Substitutions in a minibinder against thioredoxin H-type 5

The target is thioredoxin H-type 5 from Andropogoneae: MSLTTQVFGPPGYRRWWIYYIVNDTDQLSKALNRHDHLVVFMFSAEWNEPCKAMKKPFRDMARARKMQAVFCLVDIDKLKDAVAQQFQVEALPTFVLYKNGIQKERVVGAKVDDLRAAIDRNI

The starting binder, which is the first template: MEGYDLAAMTPAEILRLARERRIGRVRDYLAAKDAIERMPLSEGERERAIAELRRYVEDEQARRRREQ

Every structure and outcome here reflects how a prediction model sees the interface, and none is a laboratory measurement.

What does R25->L + V26->R do? The binder's loop residue R25 rests on target E90, while V26 in helix 2 touches target I76, V89, E90, A91 and L92 and shares a backbone hydrogen bond with E90.

Result: The calculation strongly disfavors it. The binder shifts, L25 lies against target E90, A91 and L92, and R26 touches only E90, forming a salt bridge as binder R27 loses its own. A long, charged side chain probably suits valine's largely nonpolar site poorly, though either substitution could contribute.

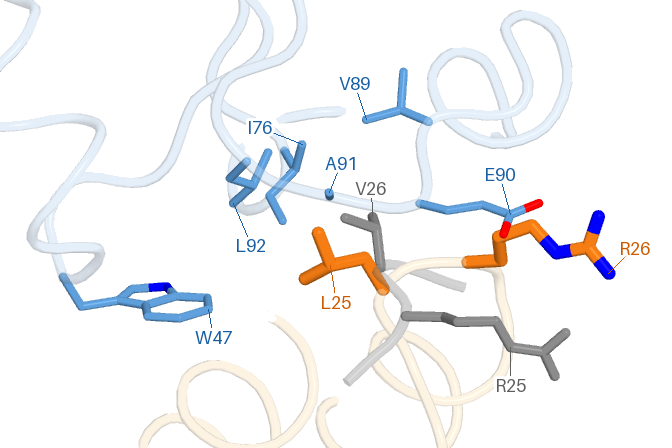
R25->L + V26->R near target I76, V89, E90 and L92, with old side chains gray, new ones orange and target residues blue. The close-ups each come from a single predicted structure, whose polar contacts are dashed; the text counts only contacts that most of the models share.

How does V26->K + Y29->W fare? Along with the same valine, it replaces Y29 in binder helix 2, which contacts target W47, I76 and D77 and hydrogen-bonds to W47 and D77.

Result: This variant is far inferior by the score. The model cannot place it reliably, so there are no contacts to tell whether the added charge or the bigger ring matters more.

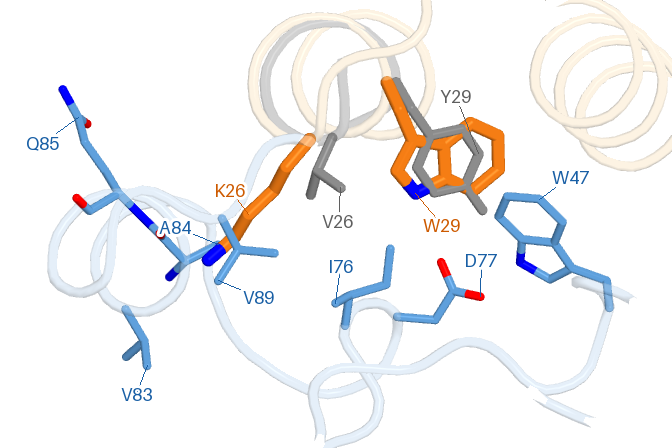
V26->K + Y29->W, overlaid on the template's pose near target W47, I76, D77 and V89.

What about Y29->F + E58->K? Binder Y29 gives up the hydroxyl that bonds to target W47 and D77. E58, in helix 3, touches target N48 and E49 and hydrogen-bonds to the E49 backbone, placing two negative charges close together.

Result: The pair is expected to hurt greatly. F29 still lies against target W47 and I76 but loses D77 and the hydrogen bonds, while K58 touches only W47. Losing polar contacts at both sites is a plausible cause.

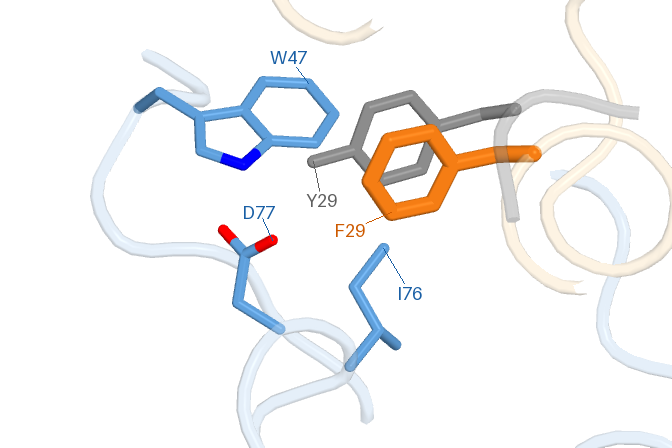
Y29->F beside target W47, I76 and D77.

What comes of Y29->V + R54->K? It replaces the binder's ring against target W47, I76 and D77, and a helix 3 arginine that leans on W47 and forms a salt bridge with D77.

Result: It is heavily disfavored by the calculation, and no dependable pose emerges. Since lysine keeps the positive charge, the missing ring is the likelier cause, but the pair does not separate them.

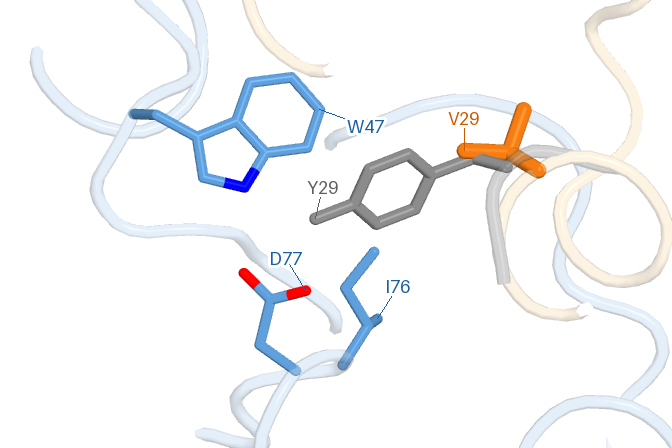
Y29->V, overlaid on the template's pose beside target W47, I76 and D77.

How does E58->S + Q61->M compare? Both sit in binder helix 3, where E58 touches target N48 and the like-charged E49, and Q61 hydrogen-bonds to N48.

Result: The variant is superior by the score and becomes the template. S58 only grazes target W47, while M61 settles against W47 and L92. Binder V26 and R27 gain hydrogen bonds through their backbones to target E90, which R25 no longer presses against. Relief of charge repulsion and new nonpolar packing may both contribute.

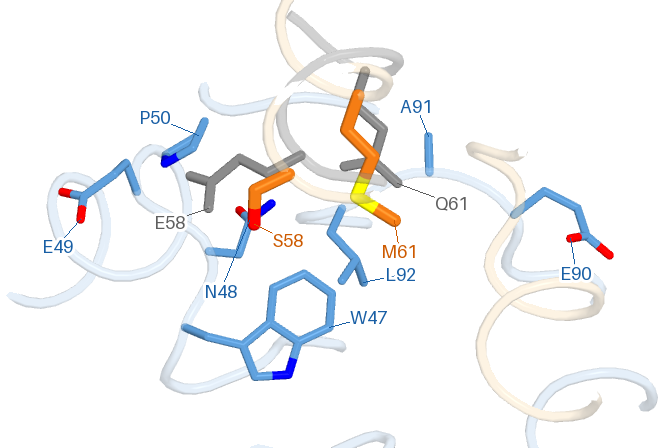
E58->S + Q61->M among target W47, N48, E49 and L92.

What is the effect of E20->R + R54->Q? In the binder, E20 of helix 1 has no lasting target contact, whereas R54 touches target W47 and pairs with D77.

Result: The calculation rates it about level, so the template stays. R20 makes no lasting contact either, and Q54 keeps W47 without the salt bridge. A hydrogen bond from binder V26 to target E90 also goes. The charge at position 54 appears dispensable here.

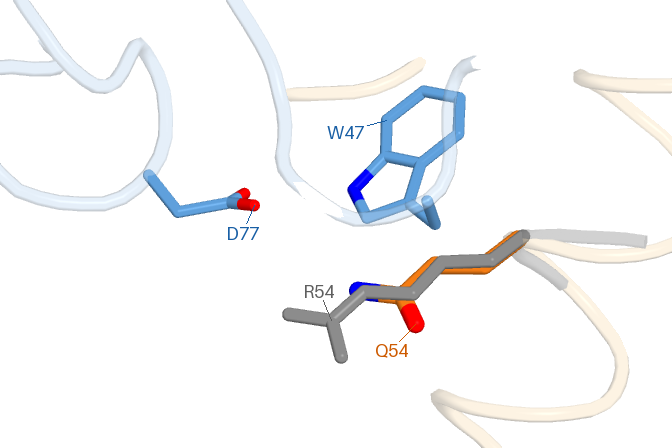
R54->Q beside target W47 and D77.

And V26->P + R54->Q? The same arginine substitution now accompanies one at binder V26, which touches target I76, V89, E90 and L92 and hydrogen-bonds to E90 through its backbone.

Result: It roughly ties with the template by the score and is not kept. Q54 again touches target W47. Proline, lacking an amide hydrogen, loses the hydrogen bonds but still meets target V89, E90 and L92, while binder R27 loses some contact with E90. A compact nonpolar shape may count for more here than those bonds.

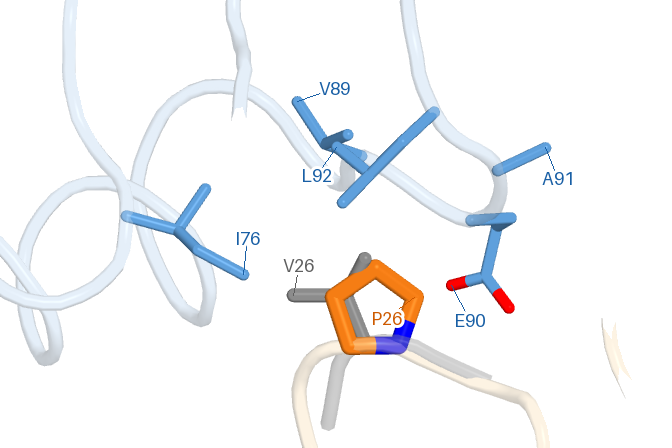
V26->P near target I76, V89, E90, A91 and L92.

What follows from R54->Y + S58->Y? These binder residues lie a turn apart in helix 3, with R54 engaging target W47 and D77 and S58 just brushing W47.

Result: A large setback is predicted, with the pair strongly disfavored. The binder's placement becomes uncertain, so crowding of target W47 by two large rings is only a guess.

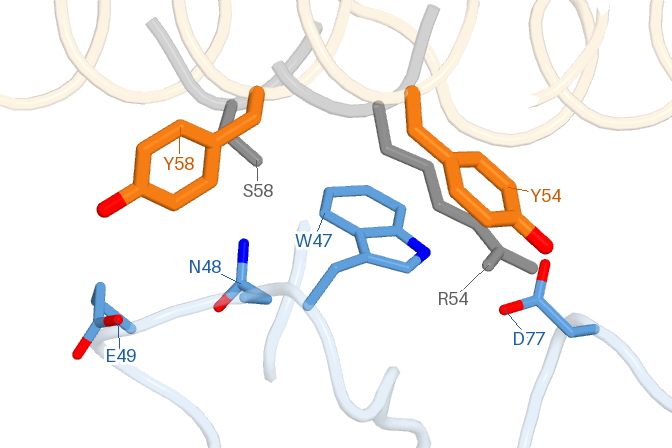
R54->Y + S58->Y near target W47, N48, E49 and D77.

What does L30->F do? This leucine in binder helix 2 makes only glancing contact with target I76 and D77.

Result: It is expected to help, and F30 joins the template. The ring reaches target I76, K80, V83 and A84, probably covering a surface that leucine leaves open. Elsewhere, binder S58 gains hydrogen bonds to the backbone of target W47 and E49, and binder A62 meets target P50. The gain comes despite lost contacts from binder V26 to target I76 and binder K33 to target D77, and a lost hydrogen bond from binder Y29 to W47.

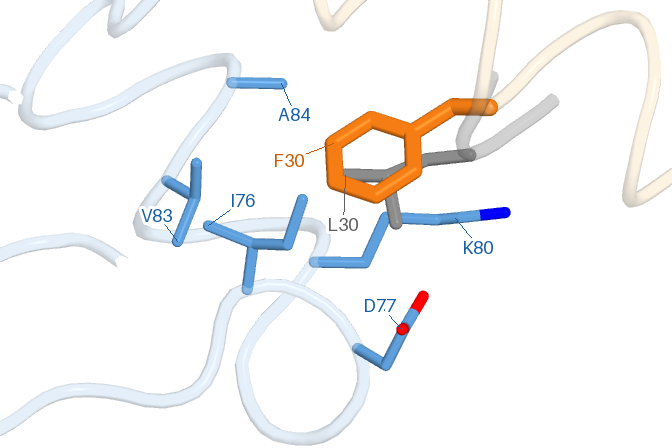
L30->F among target I76, D77, K80, V83 and A84.

How does Y29->A fare? In this template, the binder's tyrosine lies against target W47, I76 and D77 and hydrogen-bonds to D77.

Result: By the score it is far inferior. A29 has no stable target contact, and neighboring F30 loses target K80, V83 and A84. The tyrosine therefore seems both to supply contacts and to hold helix 2 where F30 can reach its own.

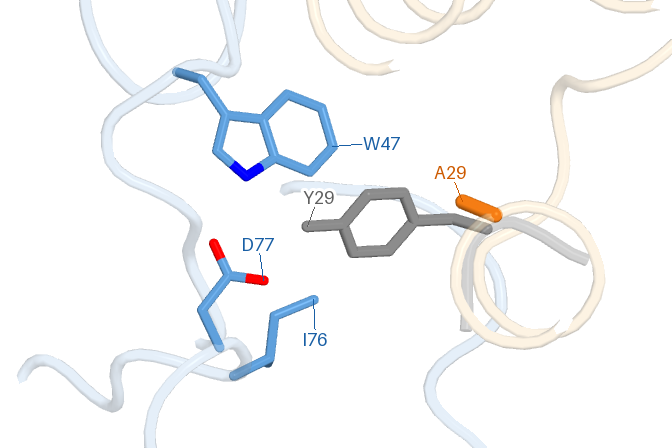
Y29->A beside target W47, I76 and D77.

What about F30->D + R54->Y? Binder F30 covers target I76, K80, V83 and A84, and binder R54 contacts target W47 and D77.

Result: The calculation disfavors this by a wide margin and finds no trustworthy pose. A carboxylate would plausibly suit the phenylalanine's mostly nonpolar site badly, but Y54 also appears in an earlier poor variant and may share the blame.

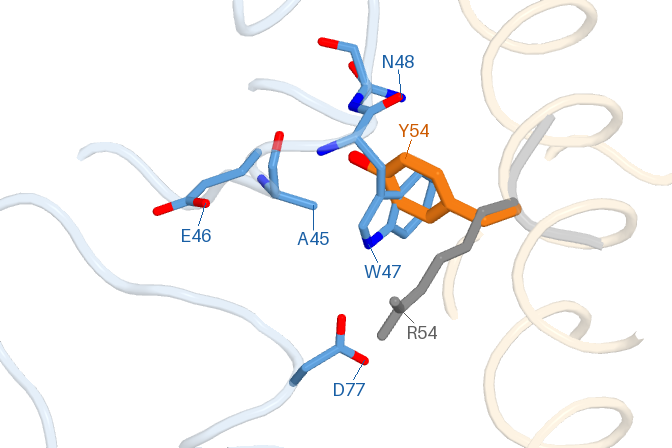
R54->Y, overlaid on the template's pose near target E46, W47, N48 and D77.

What happens with V26->F? The binder's valine now touches target V89, E90, A91 and L92, with a backbone hydrogen bond to E90.

Result: It is expected to hurt. F26 adds target I76 and V83, and binder M61 reaches target A91, but the backbone bond disappears and binder R27 loses its hold on E90, including the salt bridge. The ring probably pushes this end of the helix away from the target loop, outweighing the extra packing.

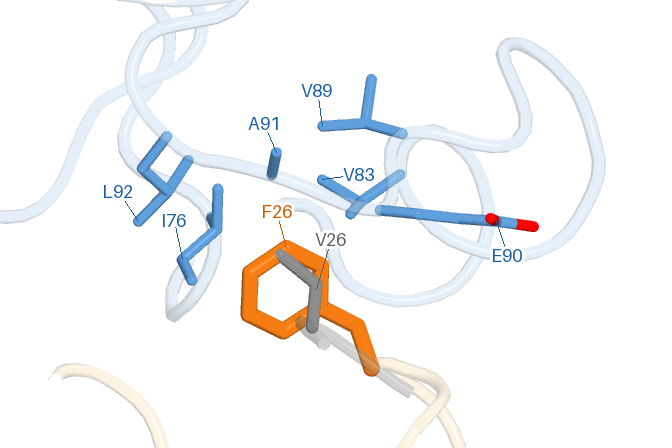
V26->F among target I76, V83, V89, E90 and L92.

How does S58->H + M61->Q compare? Binder S58 touches target W47 and hydrogen-bonds to the backbone of W47 and E49, while binder M61 rests on target L92.

Result: The pair is strongly disfavored by the calculation. H58 touches target N48 and E49 without serine's hydrogen bonds, and Q61 trades L92 for a bond to the target's E90 backbone. Binder A62 and R65 lose target P50 and A110, respectively, suggesting that the end of helix 3 lifts away.

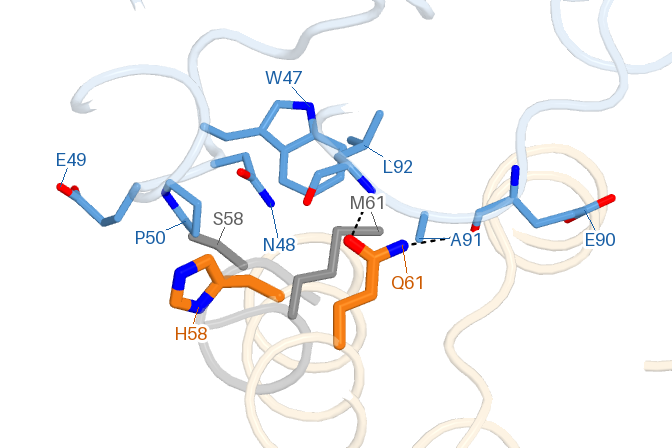
S58->H + M61->Q near target W47, N48, E49, E90 and L92.

What does S58->H do alone? It replaces the binder serine bonded to the backbone of target W47 and E49, leaving M61 in place.

Result: It is inferior by the score, though less so than the pair. H58 touches target W47, N48 and E49, but the hydrogen bonds vanish, as do the contacts with target P50 and A110. Histidine seems too bulky for this close approach, and the comparison suggests that M61->Q carries a further cost.

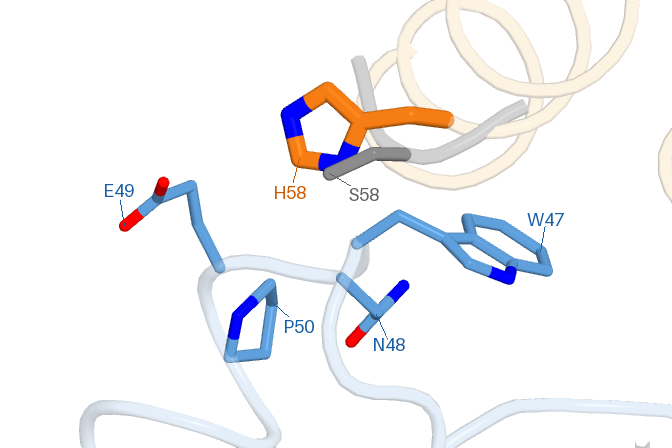
S58->H beside target W47, N48, E49 and P50.

And R54->F + S58->H? Both binder residues touch target W47, with R54 also pairing with target D77 and S58 bonding to the target backbone.

Result: Together they are expected to hurt badly, and the model settles on no reliable arrangement. The drop exceeds that for H58 alone, hinting that a ring at position 54 adds trouble.

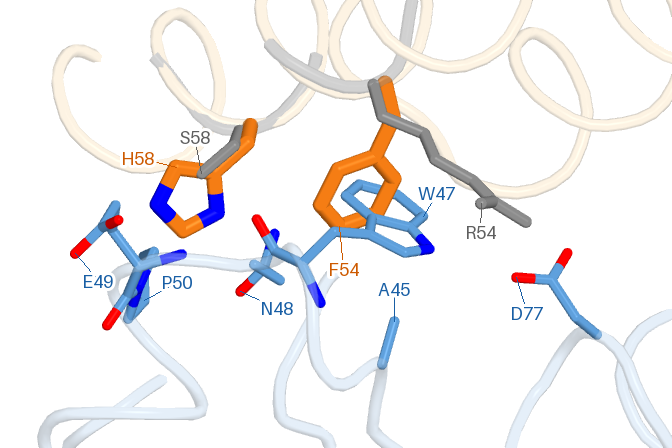
R54->F + S58->H, overlaid on the template's pose near target W47, N48, E49 and D77.

What is the effect of R54->W? Only the binder arginine that contacts target W47 and forms a salt bridge with D77 changes.

Result: The calculation disfavors it. W54 keeps W47 but has no salt bridge, binder F30 loses target V83, and binder V26 regains target I76. Because the glutamine variants also lack the bridge at little cost, tryptophan's bulk is a likelier cause than the missing charge.

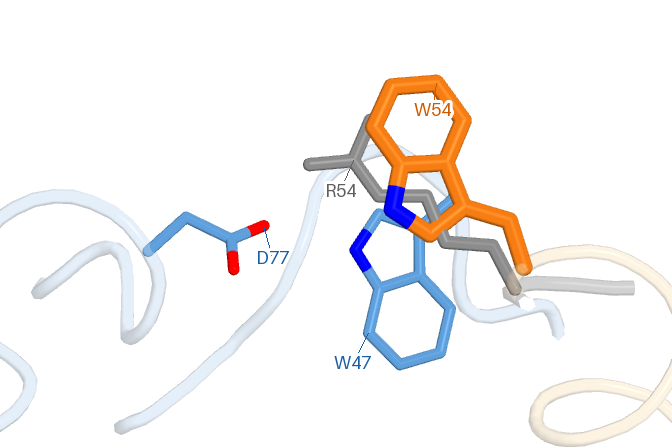
R54->W beside target W47 and D77.

What comes of R25->A + D34->L? The binder's loop residue R25 only skims target E90, while D34 in helix 2 forms a salt bridge with target K80.

Result: This variant is much inferior by the score. A25 still skims E90, but L34 has no lasting target contact, and binder F30 loses target K80, V83 and A84. The salt bridge may keep that patch against the ring, although D34->L is not tested alone.

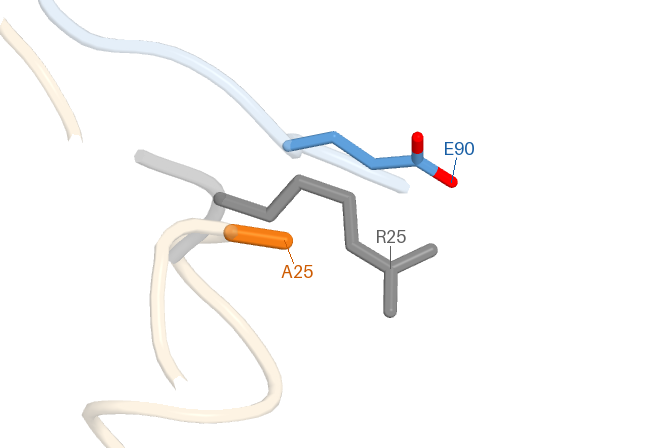
R25->A beside target E90.

How does A51->R + R65->Q fare? In binder helix 3, A51 makes no regular contact with the target, and R65 touches target A110.

Result: The calculation favors it, and both substitutions enter the template. R51 has no regular contact either, but Q65 fits against target P50 and G109 and hydrogen-bonds to the backbone of L92 and A110. Binder S58 loses its bond to target W47. An amide can both donate and accept hydrogen bonds, which suits exposed loop backbone and may explain the gain, though a contribution from R51 cannot be excluded.

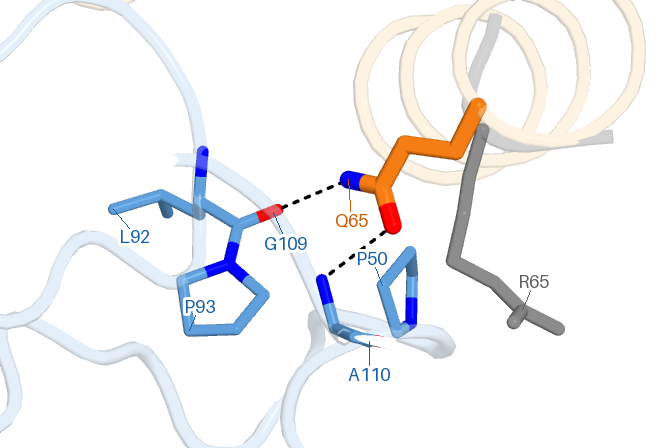
R65->Q among target P50, L92, P93, G109 and A110.

What does V26->A + V57->L do? Binder V26 touches target V89, E90, A91 and L92 and bonds to E90 through its backbone, while V57 in helix 3 lies against target W47.

Result: It is expected neither to help nor to hurt, and the template stands. A26 keeps only E90, including the bond between backbones, L57 stays on W47, and binder R25 regains contact with E90. The contacts do not clearly explain why the lost packing costs so little.

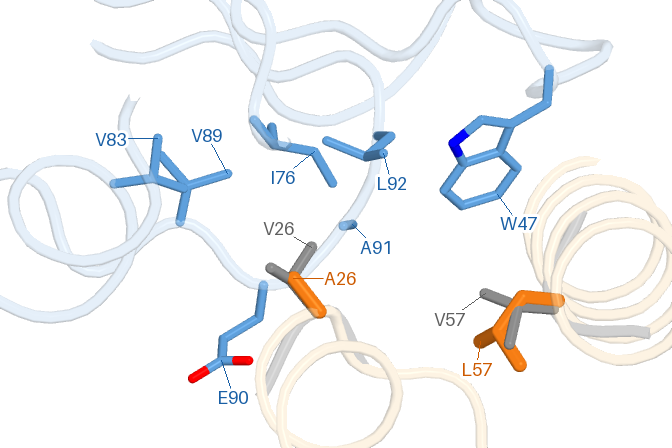
V26->A + V57->L near target W47, V89, E90, A91 and L92.

The best design overall carries L30->F + A51->R + E58->S + Q61->M + R65->Q. It is far superior to the start by the score, and its interface is confidently predicted.

Its sequence is: MEGYDLAAMTPAEILRLARERRIGRVRDYFAAKDAIERMPLSEGERERAIRELRRYVSDEMARRQREQ

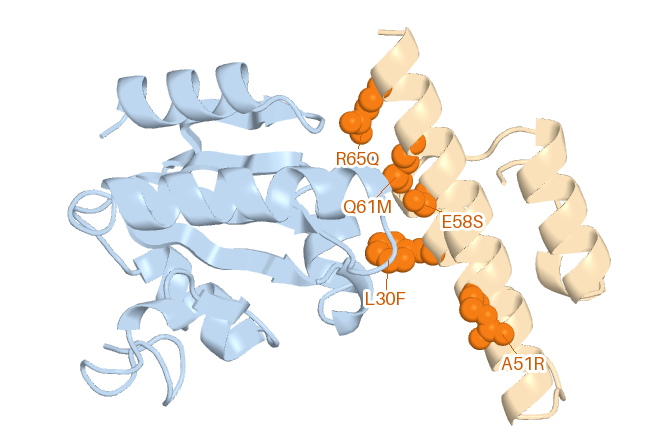
The final complex, with the target pale blue, the binder pale orange and side chains that differ from the start shown as orange spheres.

What does this target want from a binder? In helix 2, the predictions favor two adjacent aromatic residues: Y29 against target W47, I76 and D77, and F30 over target I76, K80, V83 and A84. Single substitutions support both, and every variant replacing Y29 fares far worse. Charged partners flank them, with binder R27 pairing with target E90 and binder D34 with target K80. Binder position 26 appears to need a compact nonpolar residue such as valine, with proline and alanine tolerated in the pairs tried.

In helix 3, the predictions favor a small polar S58 near the target's E49 backbone, a nonpolar M61 on target L92, and the amide of Q65 bonding to the backbone of target L92 and A110, although each arrives with a second substitution. Binder position 54 accepts arginine or glutamine against target W47.

The predictions argue against rings at binder positions 26, 54 and 58. With less certainty, since the evidence comes from pairs, they also discourage a positive charge at 26, an acid at 30 and the loss of D34. Throughout, added contacts seem worthwhile only when the rest of the interface stays largely seated.